A binder for this site on the addiction module toxin RelE from Desulfovibrionaceae had to cover a chemically mixed surface. Aliphatic and aromatic groups, which favor burial away from water, lay beside charged and polar side chains that need either solvent or a bonding partner. All structures here came from modelling, and the effects on binding were computed from them rather than measured.

Target sequence: MSANEQKIIWVGSSKKDLRNQPLEVVQAVGYSLHVAQQGGCPENSEAFGQGGSGVMEISVDCKTDTYRTMYVAKLTKGVYVLHSFQKKSKKGKSTPKAEIDKVKARYKEAVDYDMK

Starting binder sequence: SEEERLAREAERLARERKRRKRELEHLPAGERVADAVDFAILFFDIVFRDDDGELVYIPAEDARKLIRFLREILALVEAV

The 80-residue minibinder met the target mainly through its second helix. Binder Phe39 lay against target Gln27, Gly30, Tyr31 and His34, and binder Leu42 against Leu33 and His34. Further along, binder Phe43 covered target Leu23, Val26 and Gln27, while binder Ile46 reached Trp10, Leu18 and Val26. Polar contacts flanked this strip: binder Asp35 hydrogen-bonded to target His34 and Gln38, and binder Asp45 formed a salt bridge with target Lys15. Each variant was made from, and compared with, the best design so far, called the parent.

## Variant 1

D51E and D62F together were predicted to be harmful. In the binder's loop, Asp51 had only grazed the target, whereas the longer glutamate lay against target Lys15 and hydrogen-bonded to the Lys16 backbone. On helix 3, Phe62 found no lasting partner, and binder Lys21 lost its salt bridge with target Glu43. These costs may have outweighed the new loop contacts.

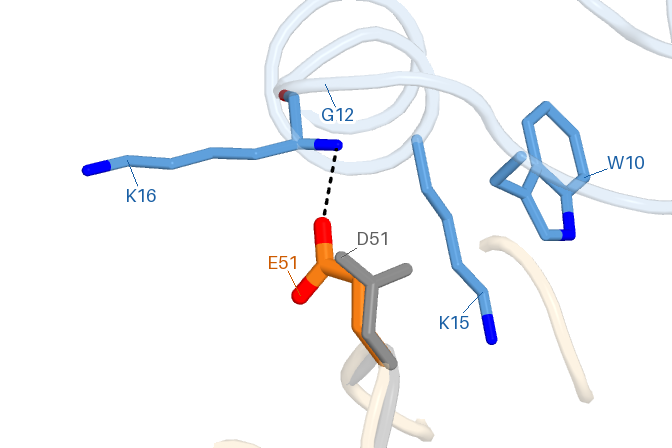
Binder mutation D51E, with the old side chain in gray, the new one in orange, and target Trp10, Gly12, Lys15 and Lys16 in blue. Only one of the repeated predictions is pictured each time, with dashes for its possible hydrogen bonds; the text goes by what most predictions agree on, which may be fewer bonds.

## Variant 2

The combination of L6Q, R20L and R49Y was predicted to be harmless but brought no gain, so the parent stayed. Binder loop residue 49 still bonded to target Lys15 and Arg19 through its backbone, which probably explained why its side chain could change. On helix 1, position 6 remained off the interface, while Leu20 settled against target Tyr31 in a shifted pose.

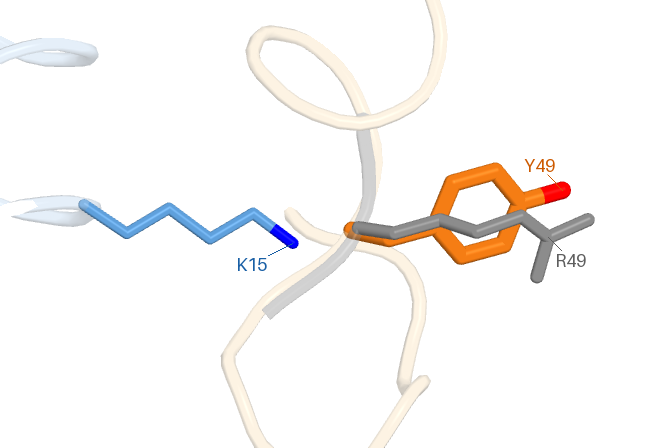
Binder mutation R49Y beside target Lys15.

## Variant 3

F39Q, L42N and L66Y were predicted to be harmful as a set. On helix 2, the new amides formed hydrogen bonds, Gln39 with target Gln27 and Asn42 with target Gly30 and Gln37, but neither retained the packing against His34. Binder Tyr66, on helix 3, met target Leu23, and the pose moved. Amides are costly to remove from water, so their bonds may have repaid the lost nonpolar burial poorly.

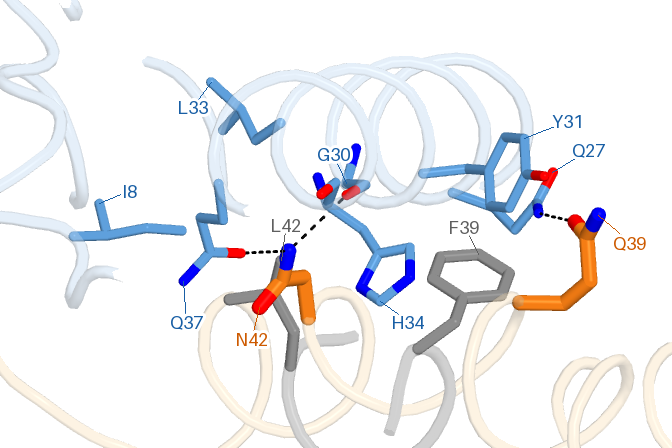
Binder mutations L42N and F39Q among target Gln27, Gly30, Tyr31, Leu33, His34 and Gln37.

## Variant 4

Pairing F43L with I46A on helix 2 was predicted to be very harmful. The binder could no longer be placed reliably. In the parent, these side chains had covered a patch that included target Trp10, Leu18, Leu23 and Val26. Both replacements were nonpolar but smaller, suggesting that the patch needed enough volume as well as hydrophobic character.

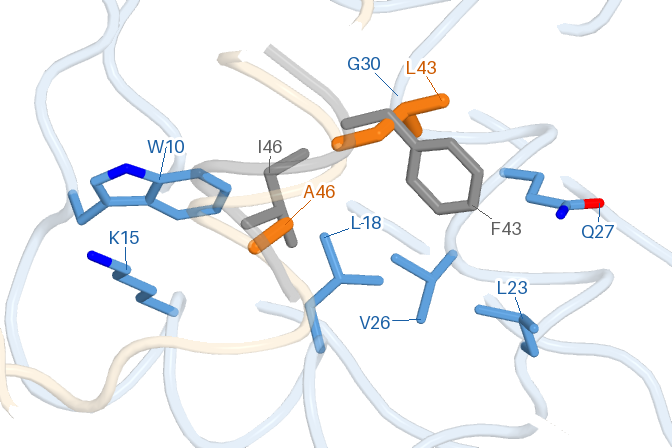
Binder mutations I46A and F43L with target Trp10, Leu18, Leu23, Val26 and Gln27.

## Variant 5

For R12E with F39H, the predicted effect was harmful. Binder position 12, on helix 1, had no stable partner before or after. Binder His39 stayed against target Tyr31 and His34 and added hydrogen bonds to the target backbone, but gave up the packing on Gln27 and Gly30. The smaller, more polar ring may have covered the surface left open by this glycine less well.

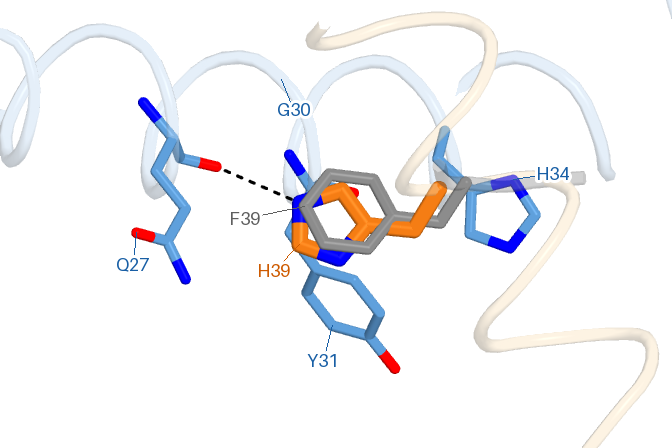
Binder mutation F39H with target Gln27, Gly30, Tyr31 and His34.

## Variant 6

D38S and F48S, both on helix 2, were predicted to be very helpful, and this variant became the parent. Binder residue 38 only brushed the target in either form, and residue 48 made no lasting contact. Elsewhere, binder Leu13 and Leu66 gained contacts with target Glu46 and Leu23, respectively, while binder Lys21 lost its salt bridge. The local contacts did not explain the gain. Removing a charge at the interface edge or an unengaged aromatic ring might have helped, but neither mutation was tested alone.

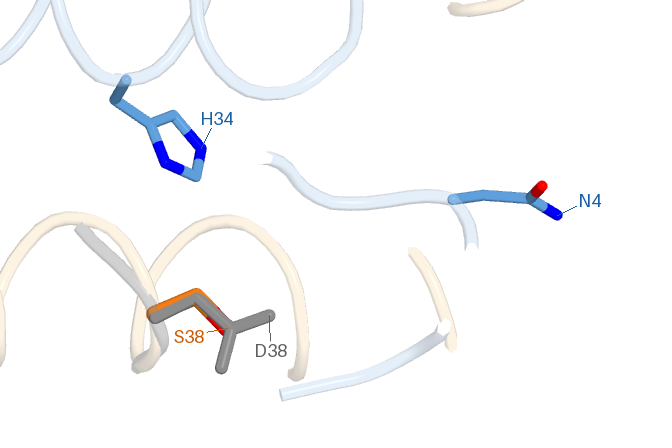
Binder mutation D38S near target Asn4 and His34.

## Variant 7

R5H, E16N and I46D were together predicted to be strongly harmful. No dependable binding arrangement emerged. Binder Arg5 and Glu16 had made only glancing contacts from helix 1, whereas Ile46 had rested on target Trp10, Leu18 and Val26. Placing a carboxylate among those nonpolar groups was the most plausible cause.

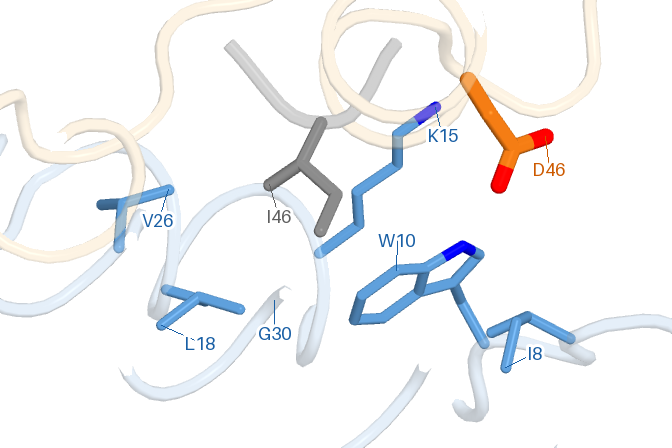
Binder mutation I46D, laid onto the parent's pose, with target Ile8, Trp10, Leu18 and Val26.

## Variant 8

A very harmful effect was predicted for E16I, I46W and D62M, which left the binder's position uncertain. Tryptophan is hydrophobic, but its broad, rigid ring may not have fitted where binder Ile46 met target Trp10, Leu18 and Val26. The other mutations could have contributed, since binder Asp62 had lain against target Leu23 and binder Glu16 had skimmed Cys41.

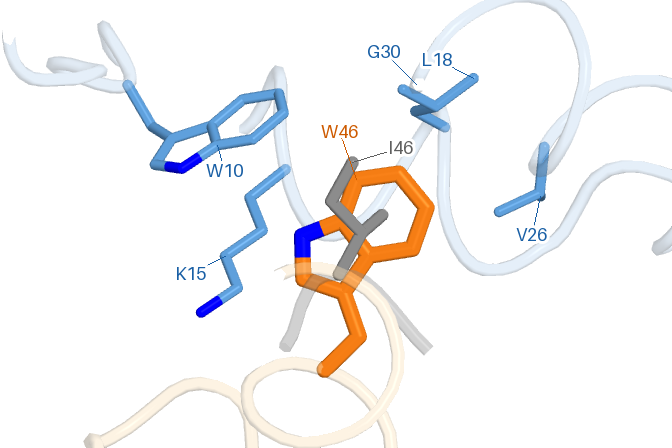
Binder mutation I46W with target Trp10, Lys15, Leu18, Val26 and Gly30.

## Variant 9

R17P with D45A was predicted to be highly harmful. Binder Ala45 bonded to target Lys15 through its backbone but could not supply the aspartate's salt bridge. On helix 1, Pro17 touched target Glu43 in place of the arginine's contacts with Cys41 and Ser45. The missing charge pair, proline's tendency to disrupt a helix, or both could have been responsible.

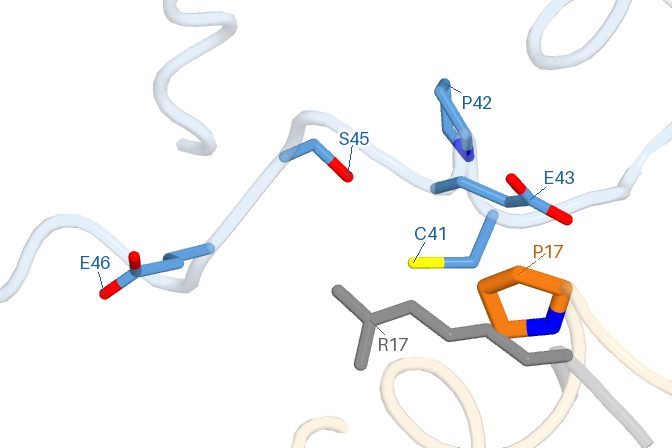
Binder mutation R17P near target Cys41, Pro42, Glu43, Ser45 and Glu46.

## Variant 10

The neighboring helix 1 mutations R19S and R20F were predicted to be harmful. Both new residues engaged target Tyr31, the serine by a hydrogen bond and the phenylalanine by packing. However, the bond from binder Arg20 to target Gln38 disappeared, the pose changed, and binder Leu13 left target Cys41, Glu46 and Met56. The new contacts apparently did not compensate.

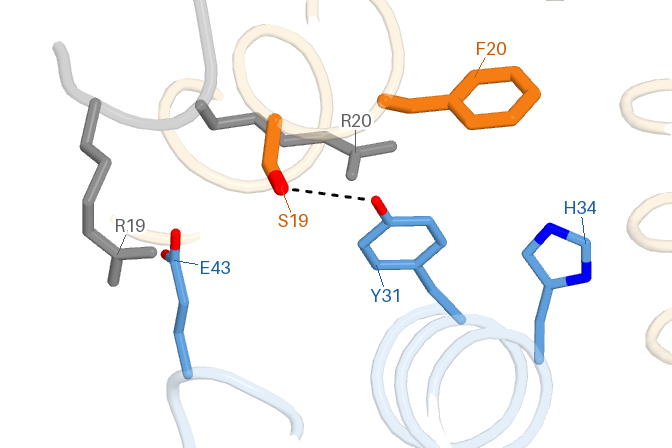
Binder mutations R20F and R19S, with the parent laid onto the new pose, beside target Tyr31, His34 and Glu43.

## Variant 11

Combining E9K, F43Q and R49L was predicted to be very harmful, and it yielded no trustworthy complex. Binder Glu9 had touched target Ala47, and binder Arg49 had bonded through its backbone at a position that earlier tolerated tyrosine. The likeliest cause was therefore position 43, where a polar amide replaced the ring covering target Leu23 and Val26, although the mutations were not separated.

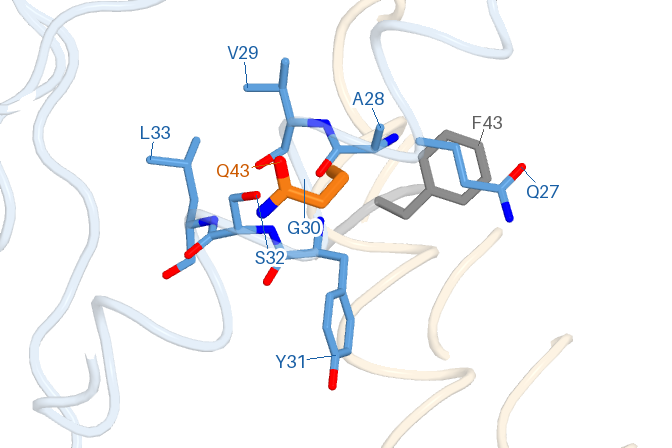
Binder mutation F43Q, laid onto the parent's pose, with target residues Gln27 through Leu33.

## Variant 12

R5K and V47Y were predicted to be severely harmful, with no reliable placement of the binder. The first mutation preserved the charge of a residue that had scarcely reached target Gly49. The second put a large ring at the end of helix 2, where the compact valine had met target Val26, making crowding a reasonable inference.

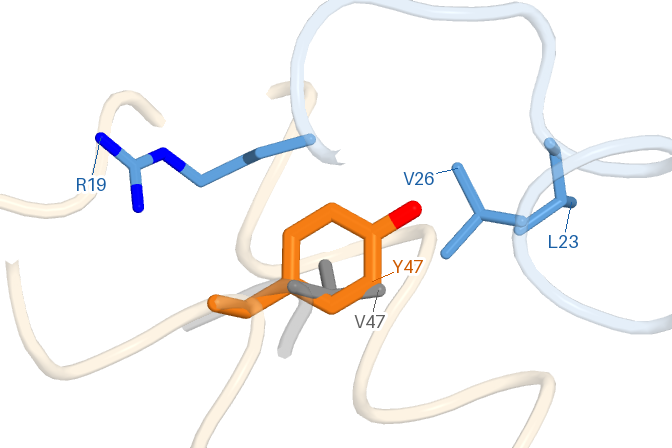
Binder mutation V47Y beside target Arg19, Leu23 and Val26.

## Variant 13

The prediction for F39H, F43Y and D51A was strongly harmful. The modelled complex was too uncertain to assign new contacts. Both ring mutations added polar groups to the binder face that had covered the target from Leu23 to His34, which may have made burial more costly. Binder Asp51 had touched the target only lightly, though its loss could also have mattered.

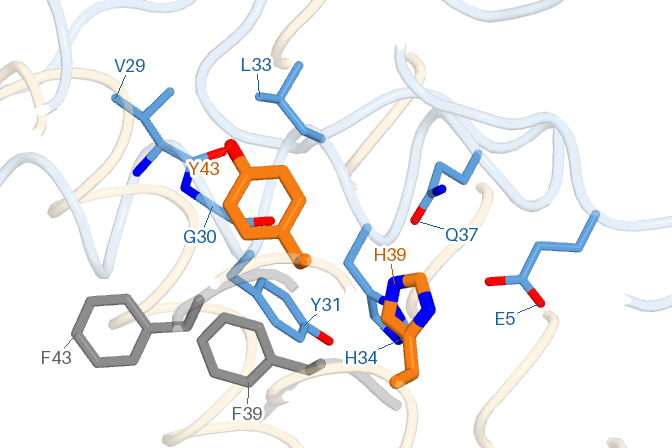
Binder mutations F39H and F43Y, laid onto the parent's pose, with target Gly30, Tyr31, Leu33, His34 and Gln37.

## Variant 14

R5S together with D50Y was predicted to be very harmful, and the binder had no well-defined position. The parent's contacts offered little explanation, because binder Arg5 had only grazed target Gly49, and binder Asp50 had only grazed target Lys15 and Arg19. The aspartate might have shaped the loop or complemented the nearby positive charges.

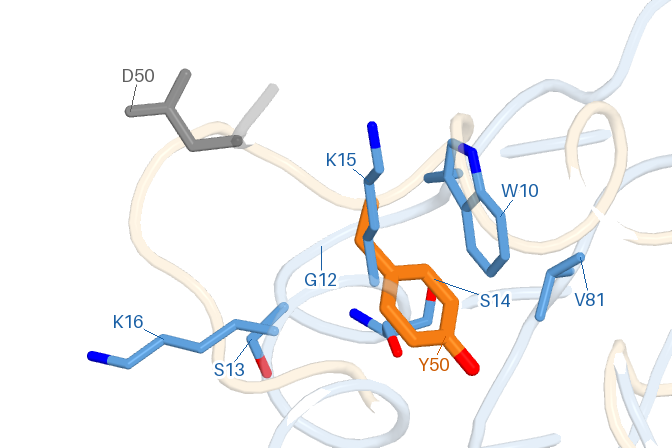
Binder mutation D50Y, laid onto the parent's pose, near target Trp10, Gly12, Ser13, Ser14, Lys15 and Lys16.

## Variant 15

Introducing V47M and D51N was predicted to be highly harmful. Binder Met47 reached target Arg19 and Leu23 as well as Val26, and binder Asn51 hydrogen-bonded to the target Trp10 backbone. Yet the binder moved, and its Leu13 lost contact with target Cys41, Glu46 and Met56. As with tyrosine, a larger residue at position 47 may have prevented the helix from seating as before.

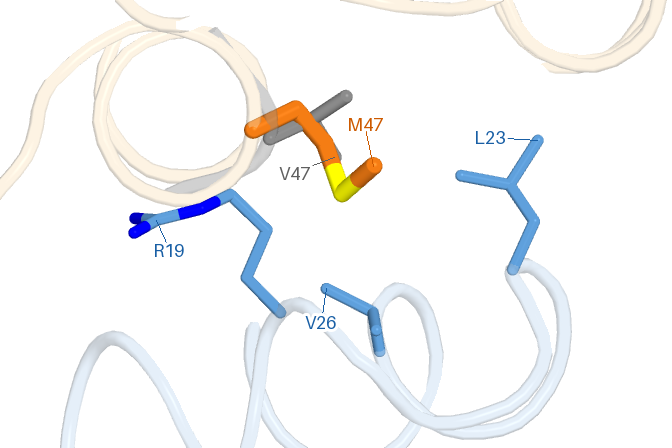
Binder mutation V47M with target Arg19, Leu23 and Val26.

## Variant 16

R20L, D35E and F43L were predicted to be very harmful in combination. Binder Leu20 moved onto target Tyr31 and binder Glu35 still engaged His34, but both positions lost their hydrogen bonds to target Gln38. Binder Leu43 no longer reached target Leu23, and the pose changed. R20L had been tolerated in an earlier parent, which pointed tentatively to the longer acid or the smaller hydrophobic side chain.

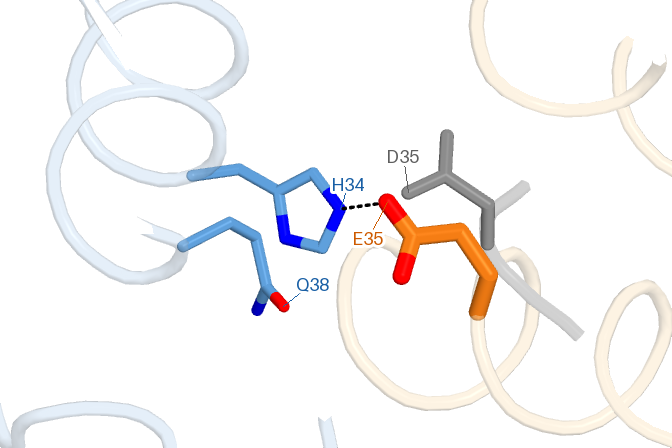
Binder mutation D35E beside target His34 and Gln38.

## Variant 17

R17I, G30Y and A60E, one on each helix, were predicted to be very helpful, and all were carried forward into a new parent. None of the new side chains held a stable target contact. Position 17 gave up target Cys41 and Ser45, and binder Leu13 also disengaged. Meanwhile, binder Asp35 gained a hydrogen bond to target Tyr31, and the backbone of binder Asp45 bonded to target Lys15. The benefit was perhaps indirect, through the binder's fold or the seating of helix 2, and could not be assigned to any one mutation.

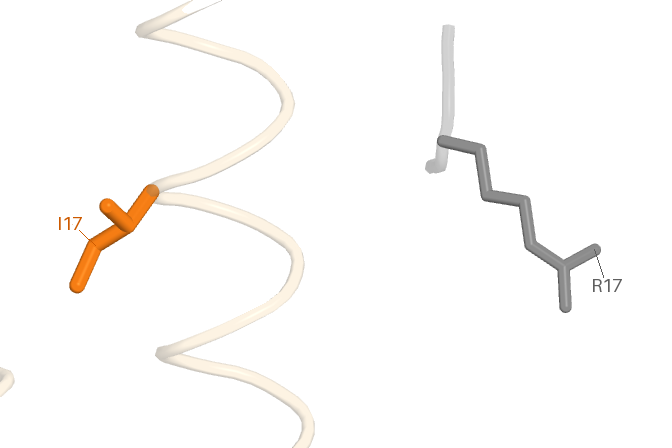
Binder mutation R17I, with the parent laid onto the new pose and no target residue close enough to draw.

## Variant 18

On helix 2, F39Y, D45F and I46V were predicted to be strongly harmful. Binder Tyr39 and Val46 kept their predecessors' packing partners, and the tyrosine added a bond to the target Gln27 backbone. Binder Phe45 lay against target Lys15 without a salt bridge, and binder Asp35 lost its hold on target Tyr31 and His34. The missing charge pair echoed D45A and was a plausible cause, though altered fit at positions 39 and 46 remained possible.

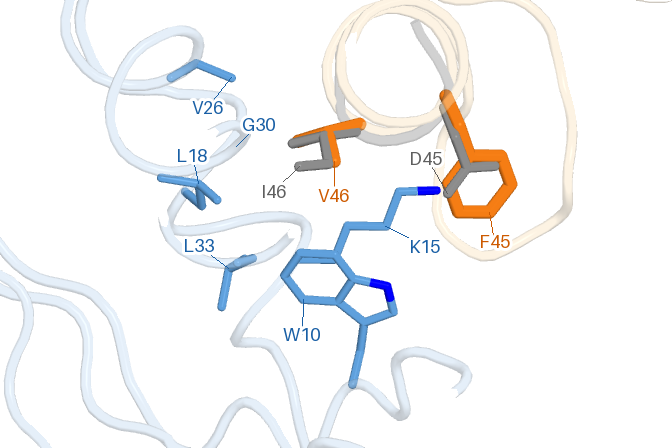
Binder mutations I46V and D45F with target Trp10, Lys15, Leu18 and Val26.

## Variant 19

D35N, F43Y and D50L were predicted to be very harmful, leaving no credible binding geometry. The variant neutralized the binder acid that had bonded to target Tyr31 and His34, and removed another near target Lys15 and Arg19. It also added a hydroxyl to the ring that had covered target Leu23 and Val26. Any of these changes could have contributed.

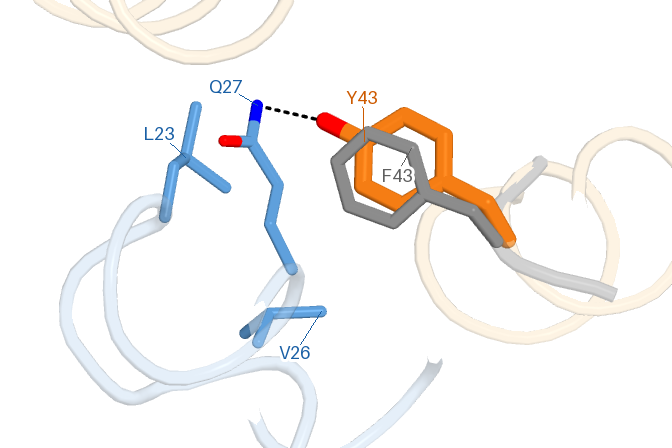
Binder mutation F43Y beside target Leu23, Val26 and Gln27.

## The final design and the target's preferences

The best design was variant 17, which carried R17I, G30Y, D38S, F48S and A60E. It was predicted to be far better than the starting binder, and its interface was modelled with confidence.

Final binder sequence: SEEERLAREAERLAREIKRRKRELEHLPAYERVADAVSFAILFFDIVSRDDDGELVYIPEEDARKLIRFLREILALVEAV

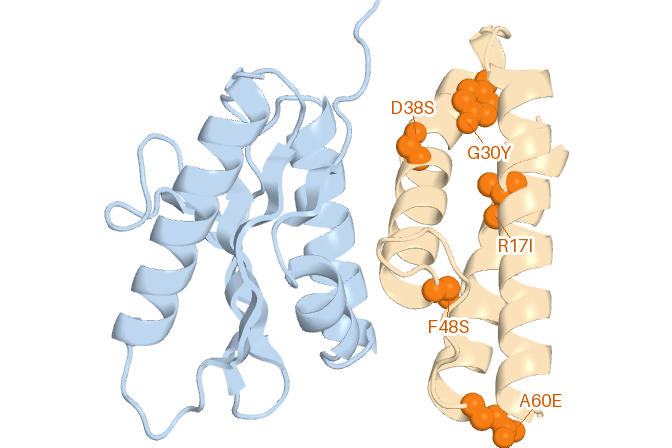
The whole final complex, with the target in pale blue, the binder in pale orange, and side chains that differ from the start as orange spheres.

The predictions favored a binder whose second helix presented a closely fitted nonpolar strip. Binder Phe39 covered target Gly30 and its neighbors, Leu42 met target Leu33 and His34, and Phe43 covered target Leu23, Val26 and Gln27. A medium-sized branched residue, binder Ile46, suited target Trp10, Leu18 and Val26, with the compact binder Val47 beside target Leu23. Acids were favored at both ends of the strip: binder Asp35 for hydrogen bonds to target Tyr31 and His34, and binder Asp45 for the salt bridge with target Lys15. In the binder's loop, position 49 contributed through its backbone, and every variant that replaced Asp50 or Asp51 fared worse.

Because mutations always came in groups, these preferences remained inferences. On that basis, the predictions argued against making the strip more polar, shrinking or enlarging its side chains, removing the flanking acids, or treating an added contact as a gain in itself. They favored keeping the contact face of helix 2 intact and varying residues at its edge or away from it.